# A nanobody against a bacterial HEPN domain-containing protein

This site on a bacterial HEPN domain-containing protein asks a binder to cover nonpolar side chains without stranding the charges around them. The target's Val43, Phe46, Ala50 and Leu51 share a helical stretch with Glu44, Gln47, Glu48 and Arg54, while Arg38 and Glu78 lie in loops. All structures and binding effects here are computed, and none is measured.

Target: MICYIHILTICAESPKLLYNAALFRVRNIFTGYDKEHRTENEVEVFQEVALLQRSYPNMHVRRVISYTHLEKMMRVTENADFFSGLPRQTAQQMVKQSVTDFKNWLASLREYKKHTRKVSG

Starting nanobody: QVQLQESGGGLVQPGGSLRLSCAASGTTFKIYLLGWYRQAPGKERELVASIYKERRIEYAESVEGRFTISRDNVKNTLYLQMNSLKPEDTAMYYCRDDYYKSWGQGTQVTVSS

Structure prediction before any mutation:
């Protein structure tokens, strides 16, 4: 099947591409939240937040975006990685994993800082 | 701050056409989320058409099939081609940047015999 070497390569790469696209948004929302001078990437992502909140006025995006809001944002912006032909459950798992991994990284960073301060104290 | 300036409004007979333009300035960042809104006398502003990047396009039901939104990223300009105009399309038309929450001054469109 012509498509399945290319599709298999895309399917193997497509979950990674979606994960990275989602994580890019999670990171830029976190770093750009209430920031006076946003970077170009933060401005782009916050325009997606603006579209989400115009479409769903009750969805108030927080500094760490929830999985539910991120998934909806990627749908309403018609994100190409989200709509790349992945099974719905796989696509949702990748988006959810990006939020989970970011939360875990943030928690680990906080613990490292606490430990470093206590040791130097 | 983003500055928006509309042009191209006027008086036109029913069934006629107009093309609105909106020039955006005041930022070096790309403006991806732009829209056209309108306000008829005594009514609230309503979204007419919106574009995100190159192809995520949304129209109000009342104008779908008659109006076409487009953009020129080189000129940083938003367009609204309005065909088959009806008297109920009479309104002040505004360009808006939903991220910076900037409005233009508006351009009047009047469809009248």
């Amino acid at each position: 099947m012509i498509c399945y070497i290319h599709i298999l390569t895309i399917c193997a790469e497509s979950p990674k591409l979606l994960y990275n696209a989602a994580l890019f948004r999670v990171r830029n929302i976190f770093t750009g939240y209430d920031k006076e001078h946003r970077t170009e990437n933060e401005v782009e992502v916050f325009q997606e937040v603006a579209l989400l909140q115009r479409s769903y006025p009750n969805m108030h995006v927080r500094r760490v975006i929830s999985y539910t809001h991120l998934e909806k944002m990627m749908r309403v912006t018609e994100n190409a990685d989200f709509f790349s032909g992945l099974p719905r459950q796989t696509a949702q798992q990748m988006v959810k994993q990006s939020v989970t991994d970011f939360k875990n990284w943030l928690a680990s960073l906080r613990e490292y800082k606490k430990h470093t301060r206590k040791v130097s104290g | 701050q983003v500055q928006l300036q509309e042009s191209g409004g006027g008086l036109v007979q029913p069934g006629g056409s107009l093309r609105l333009s909106c020039a955006a300035s005041g930022t070096t960042f790309k403006i991806y989320l732009l829209g056209w809104y309108r306000q008829a006398p005594g009514k609230e502003r309503e979204l007419v058409a919106s574009i995100y990047k190159e192809r995520r396009i949304e129209y109000a039901e009342s104008v779908e099939g008659r109006f076409t939104i487009s953009r020129d990223n080189v000129k940083n300009t938003l367009y609204l081609q309005m065909n088959s105009l009806k008297p109920e399309d009479t309104a002040m038309y505004y360009c808006r940047d939903d991220y910076y929450k900037s409005w233009g001054q508006g351009t009047q469109v009047t469809v009248s015999s």

Numbering is sequential along each chain, with no antibody scheme. Each design is compared with the reference, the best design so far.

## CDR1 and CDR2 along the helix

The first design puts tyrosine in place of the binder's Ile31, which grazes target Gln47, and serine in place of Lys53, which forms a salt bridge with target Glu44. Predicted affinity falls sharply, and no reliable pose emerges. Losing the charge pair could be responsible, as could the added bulk.

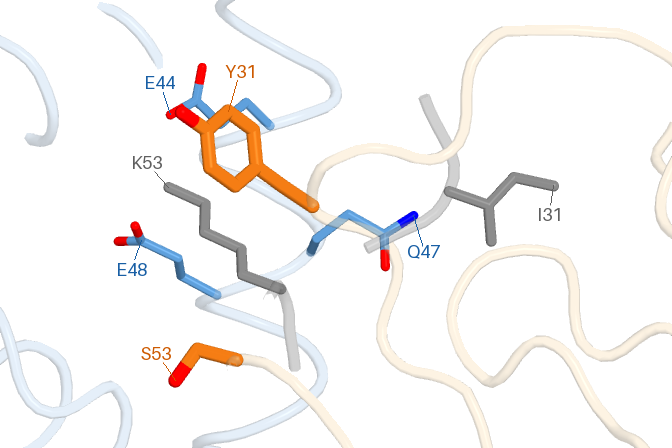
Tyr31 and Ser53 near target Glu44, Gln47 and Glu48, with old side chains gray, new ones orange and target residues blue. The close-ups each come from a single predicted structure, whose polar contacts are dashed; the text follows the consensus of the predictions, so the two can differ.

Next comes leucine in place of Tyr32, which lies against target Glu44 and Gln47 and hydrogen-bonds to Gln47 through its backbone. I'd call this a predicted loss for binding. Leucine only brushes Gln47, and although binder Ile31 gains contacts, Phe29 and Lys30 lose theirs. The ring probably holds CDR1 in position.

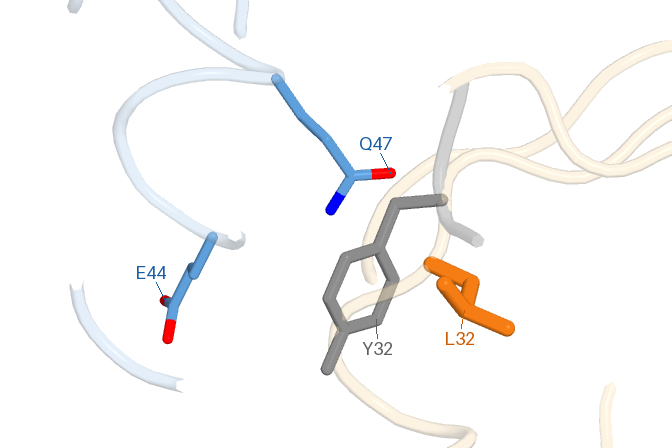
Leucine in place of Tyr32, beside target Glu44 and Gln47.

Asparagine then replaces Phe29, which touches target Glu40 and Val43, and arginine replaces Tyr52, which hydrogen-bonds to target Glu48 and rests on Leu51 and Thr77. Engagement will likely be badly impaired. The model cannot place this binder with confidence; I suspect a charge suits the surface around Leu51 poorly, though either substitution could contribute.

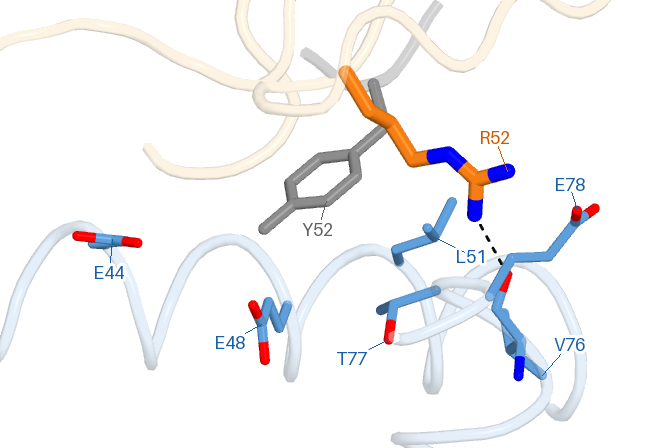
Arginine in place of Tyr52, near target Glu48, Leu51 and Thr77.

Another design has aspartate in place of Leu33 and leucine in place of Lys53. Leu33 covers target Ala50 and Leu51 and makes a backbone hydrogen bond to Gln47; Lys53 pairs with Glu44. Computed affinity drops steeply, with no dependable pose. Burying a carboxylate and removing a salt bridge are both plausible costs.

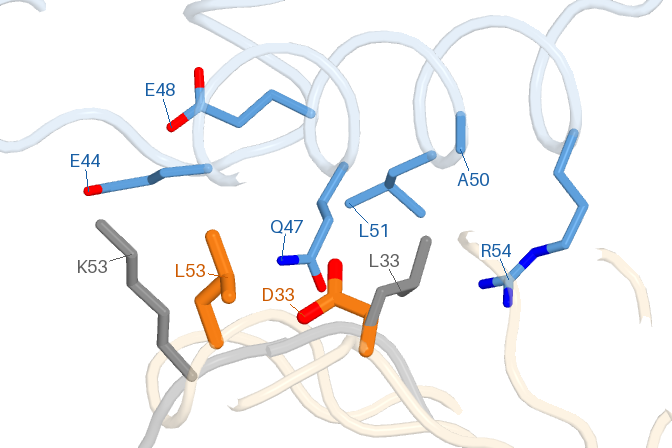
Asp33 and Leu53 laid onto the reference pose, near target Glu44, Ala50 and Leu51.

## The aromatic contacts and the Thr77 edge

Tryptophan takes the place of Tyr52, over target Leu51, and aspartate that of Tyr99, which hydrogen-bonds to target Arg38 and leans on Val43, Phe46 and Gln47. I'd count the pair a heavy predicted loss. The pose is unresolved, but aspartate could hardly cover the surface that Tyr99 does, and tryptophan may crowd its site.

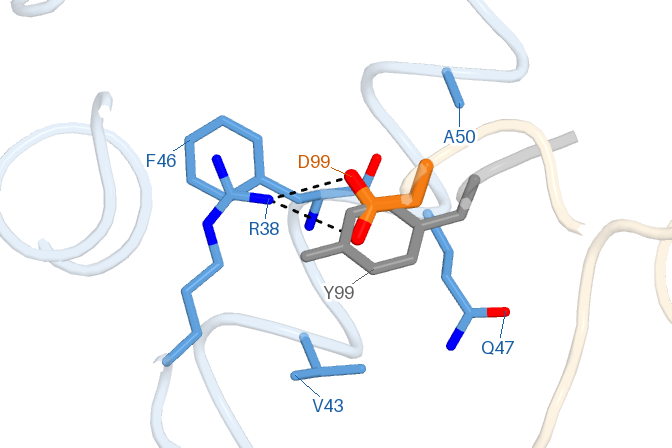
Aspartate in place of Tyr99, near target Arg38, Val43 and Phe46.

Threonine goes in place of Arg56, which hydrogen-bonds to the backbone of target Val76 and touches Glu78. Engagement will likely be preserved at about the same level. Threonine bonds to the backbone of Thr77 instead and still touches Glu78, apparently an even trade, so the reference stays.

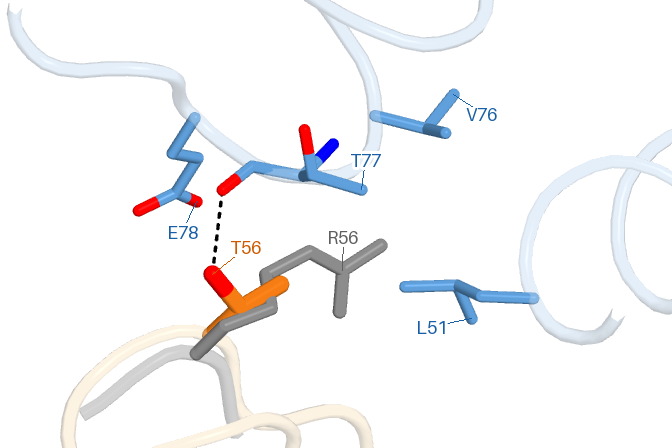
Threonine in place of Arg56, beside target Val76, Thr77 and Glu78.

With leucine in place of Phe29, against target Glu40 and Val43, and serine in place of Lys53, the partner of Glu44, predicted affinity falls a long way. No trustworthy pose results. Leucine keeps position 29 nonpolar, so my suspicion rests on the missing lysine, though this design cannot isolate it.

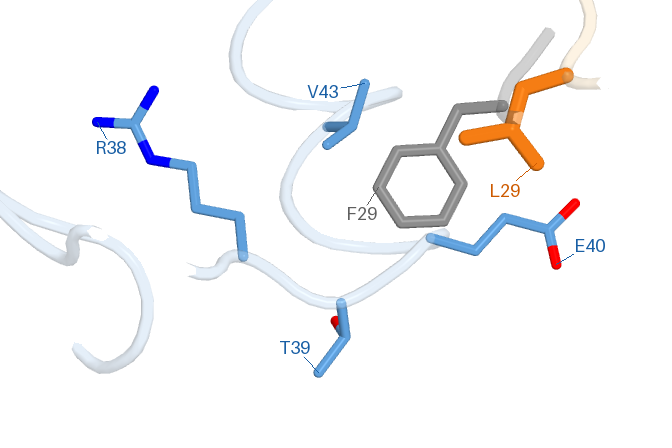
Leucine in place of Phe29, laid onto the reference pose near target Glu40 and Val43.

The next design has threonine in place of Tyr52, over target Leu51, and histidine in place of Glu58, which forms a salt bridge with target Arg54. I'd expect binding to suffer greatly. There is no firm pose to inspect, but the pair gives up both a broad ring and a negative charge beside the arginine.

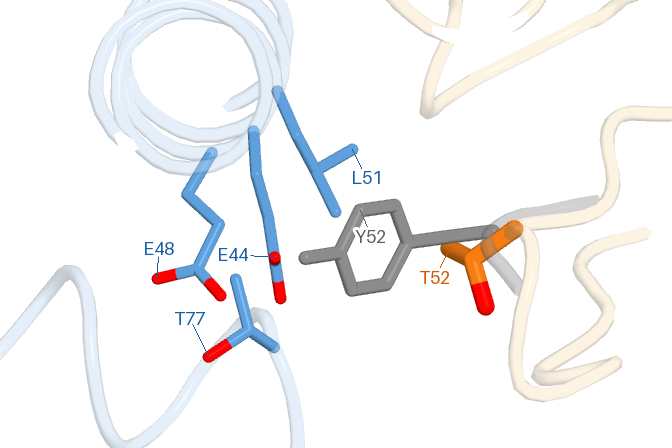
Threonine in place of Tyr52, laid onto the reference pose near target Glu48, Leu51 and Thr77.

Asparagine replaces Tyr32 and lysine replaces Tyr99, both tyrosines that contact target Gln47. Engagement will likely be severely impaired, and the docking becomes uncertain. Losing both rings may leave the helix poorly covered, and lysine could be repelled by target Arg38.

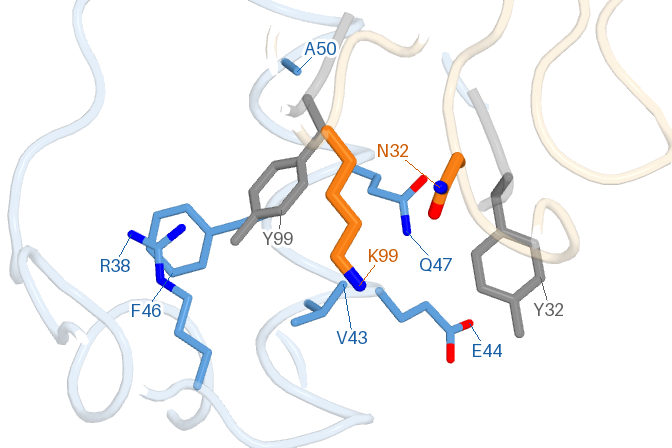
Asn32 and Lys99 laid onto the reference pose, near target Arg38, Glu44 and Gln47.

## CDR3 and its partner loops

Threonine again replaces Arg56, next to target Val76 and Glu78, now with methionine in place of Tyr100, which just reaches target Val43. Predicted affinity rises, and both substitutions enter the reference. Thr56 bonds to the backbone of target Thr77 and sits against Thr77 and Glu78, while Met100 makes no lasting target contact. Since threonine alone is neutral, the gain seems to need methionine, for reasons the contacts don't reveal.

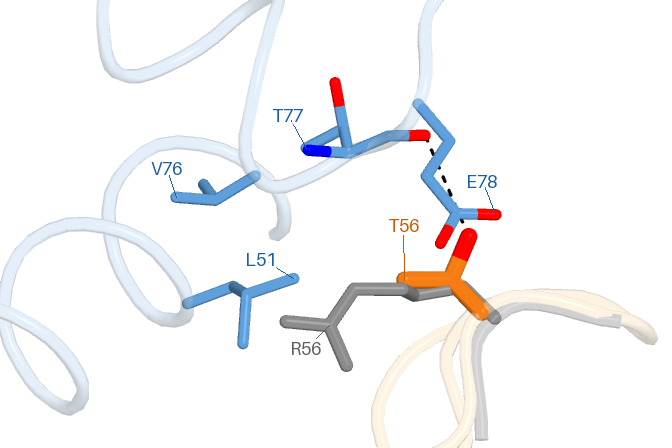
Threonine in place of Arg56, with target Val76, Thr77 and Glu78.

Tryptophan alone then replaces Tyr99, the hydrogen-bond partner of target Arg38. I'd call it a large predicted loss. The indole keeps the contacts with target Val43, Phe46 and Gln47 and adds Ala50, but the bond to Arg38 disappears, and binder Phe29 loses touch with target Thr39 and Glu40. Extra surface apparently cannot make up for tyrosine's hydroxyl and fit.

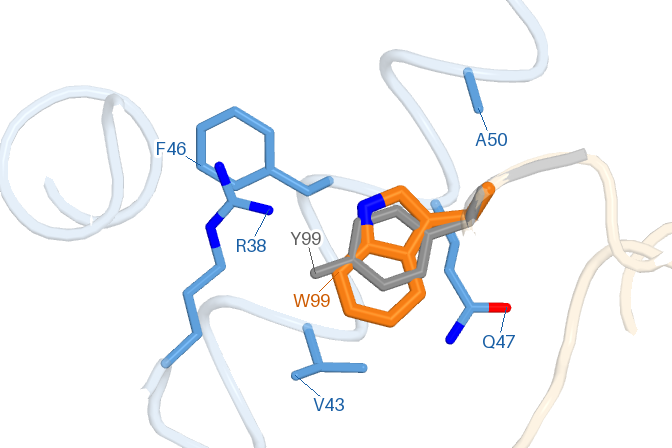
Tryptophan in place of Tyr99, near target Arg38, Phe46 and Ala50.

Serine goes in place of Lys30, whose backbone bonds to target Gln47, and proline in place of Tyr99, against Arg38 and Phe46. Engagement will likely be much weaker, and no convincing pose appears. Serine could keep a backbone bond, whereas proline offers neither hydroxyl nor aromatic ring, making it the likelier cause.

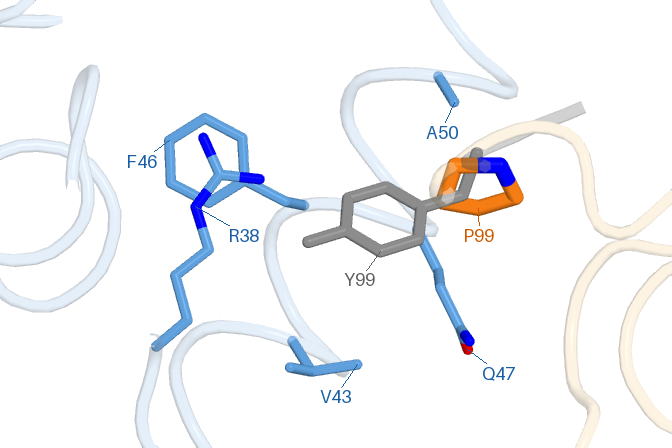
Proline in place of Tyr99, near target Arg38, Val43 and Phe46.

## The Leu51 patch and its surroundings

Aspartate replaces Phe29, which touches target Thr39, Glu40 and Val43, and phenylalanine replaces Tyr52, which bonds to target Glu48 and covers Leu51 and Thr77. Computed affinity rises, and this becomes the reference. Asp29 touches only Val43, which binder Tyr99 no longer contacts. Phe52 gives up the hydrogen bond but keeps its packing and adds Gln47, while binder Lys53 settles against Glu44. The ring seems to matter more than the hydroxyl at 52, though neither substitution can claim the gain alone.

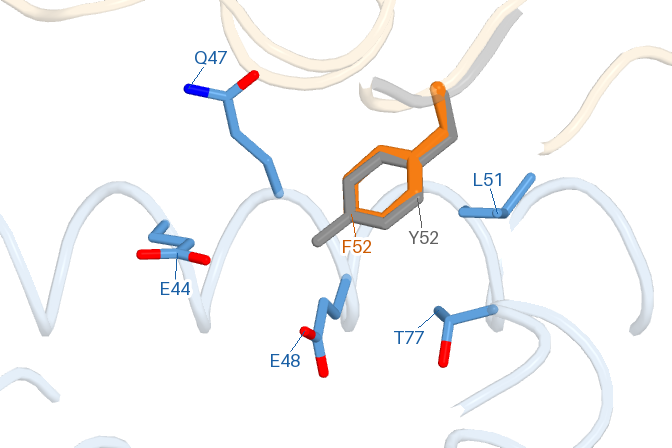
Phenylalanine in place of Tyr52, among target Gln47, Glu48, Leu51 and Thr77.

Histidine goes in place of Leu33 and lysine in place of Phe52, both of which contact target Leu51. I'd call this a major predicted loss, with the binder's placement left in doubt. Polar groups probably make poor neighbors for that leucine.

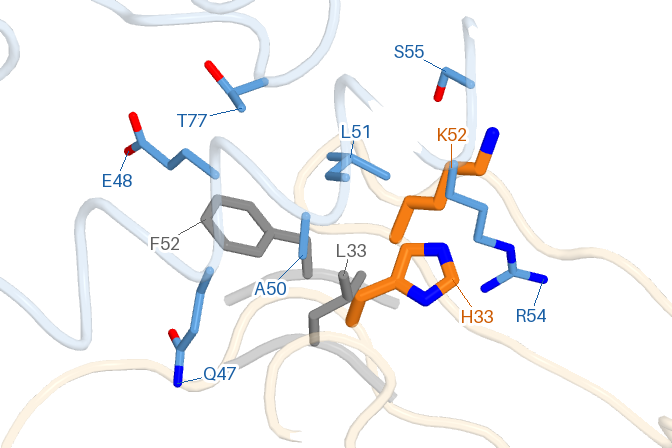
His33 and Lys52 near target Ala50, Leu51 and Thr77.

With asparagine in place of Arg55, which only skims target Glu78, engagement will likely be enhanced, and the substitution joins the reference. Asparagine skims Glu78 too, while neighboring Thr56 gains contact with target Thr77. The effect may be indirect, perhaps through the shape of the CDR2 turn.

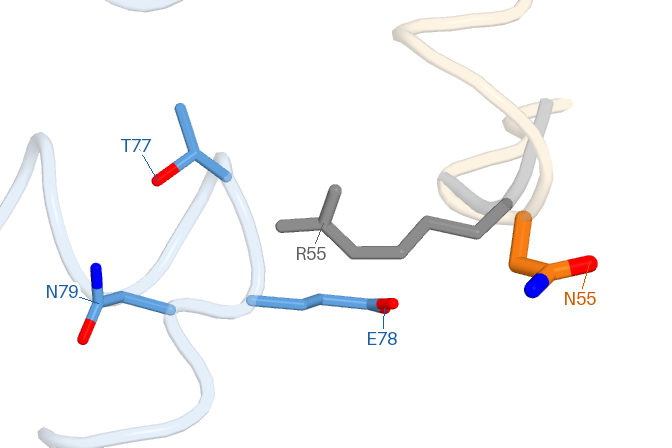
Asparagine in place of Arg55, near target Thr77, Glu78 and Asn79.

Alanine replaces Phe52, over target Leu51, and tyrosine replaces Lys53, which pairs with target Glu44 despite lying near the like charge of target Arg25. Predicted affinity falls sharply, without a credible pose. Any relief from that repulsion is presumably outweighed by losing the ring, the salt bridge or both.

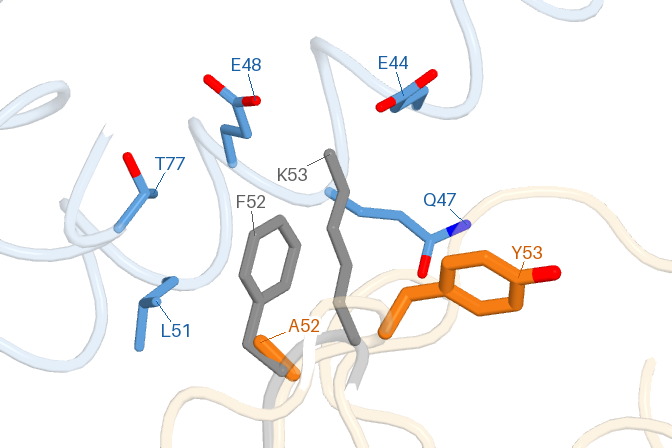
Ala52 and Tyr53 laid onto the reference pose, near target Glu44, Leu51 and Thr77.

## What the target wants

The best design carries Asp29, Phe52, Asn55, Thr56 and Met100. It is predicted to bind far better than the starting nanobody, with a confidently modelled interface.

Final nanobody: QVQLQESGGGLVQPGGSLRLSCAASGTTDKIYLLGWYRQAPGKERELVASIFKENTIEYAESVEGRFTISRDNVKNTLYLQMNSLKPEDTAMYYCRDDYMKSWGQGTQVTVSS

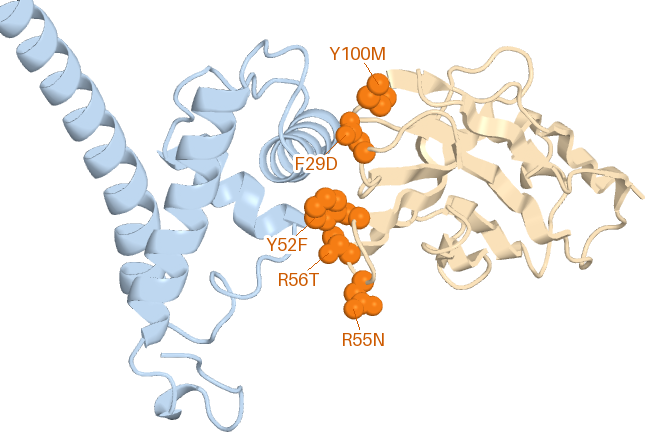
The final complex, target pale blue and binder pale orange, with side chains that differ from the start as orange spheres.

The predictions favor keeping the binder's Tyr99, with its hydroxyl toward target Arg38, and Tyr32, where CDR1 backbone bonds gather around target Gln47. Single substitutions support both choices. Paired substitutions suggest, less directly, keeping Leu33 and a six-membered aromatic ring at 52 over target Leu51, and Lys53 opposite target Glu44. The binder's Ser50, Glu58 and Asp98 meet target Arg54 with a hydroxyl and carboxylates, although none is varied alone.

The edges appear more tolerant, accepting aspartate at 29, small neutral polar residues at 55 and 56, and methionine at 100. The models argue against putting charge over the Leu51 patch, removing the partner of Glu44, or trading the tyrosine at 99 even for a larger ring.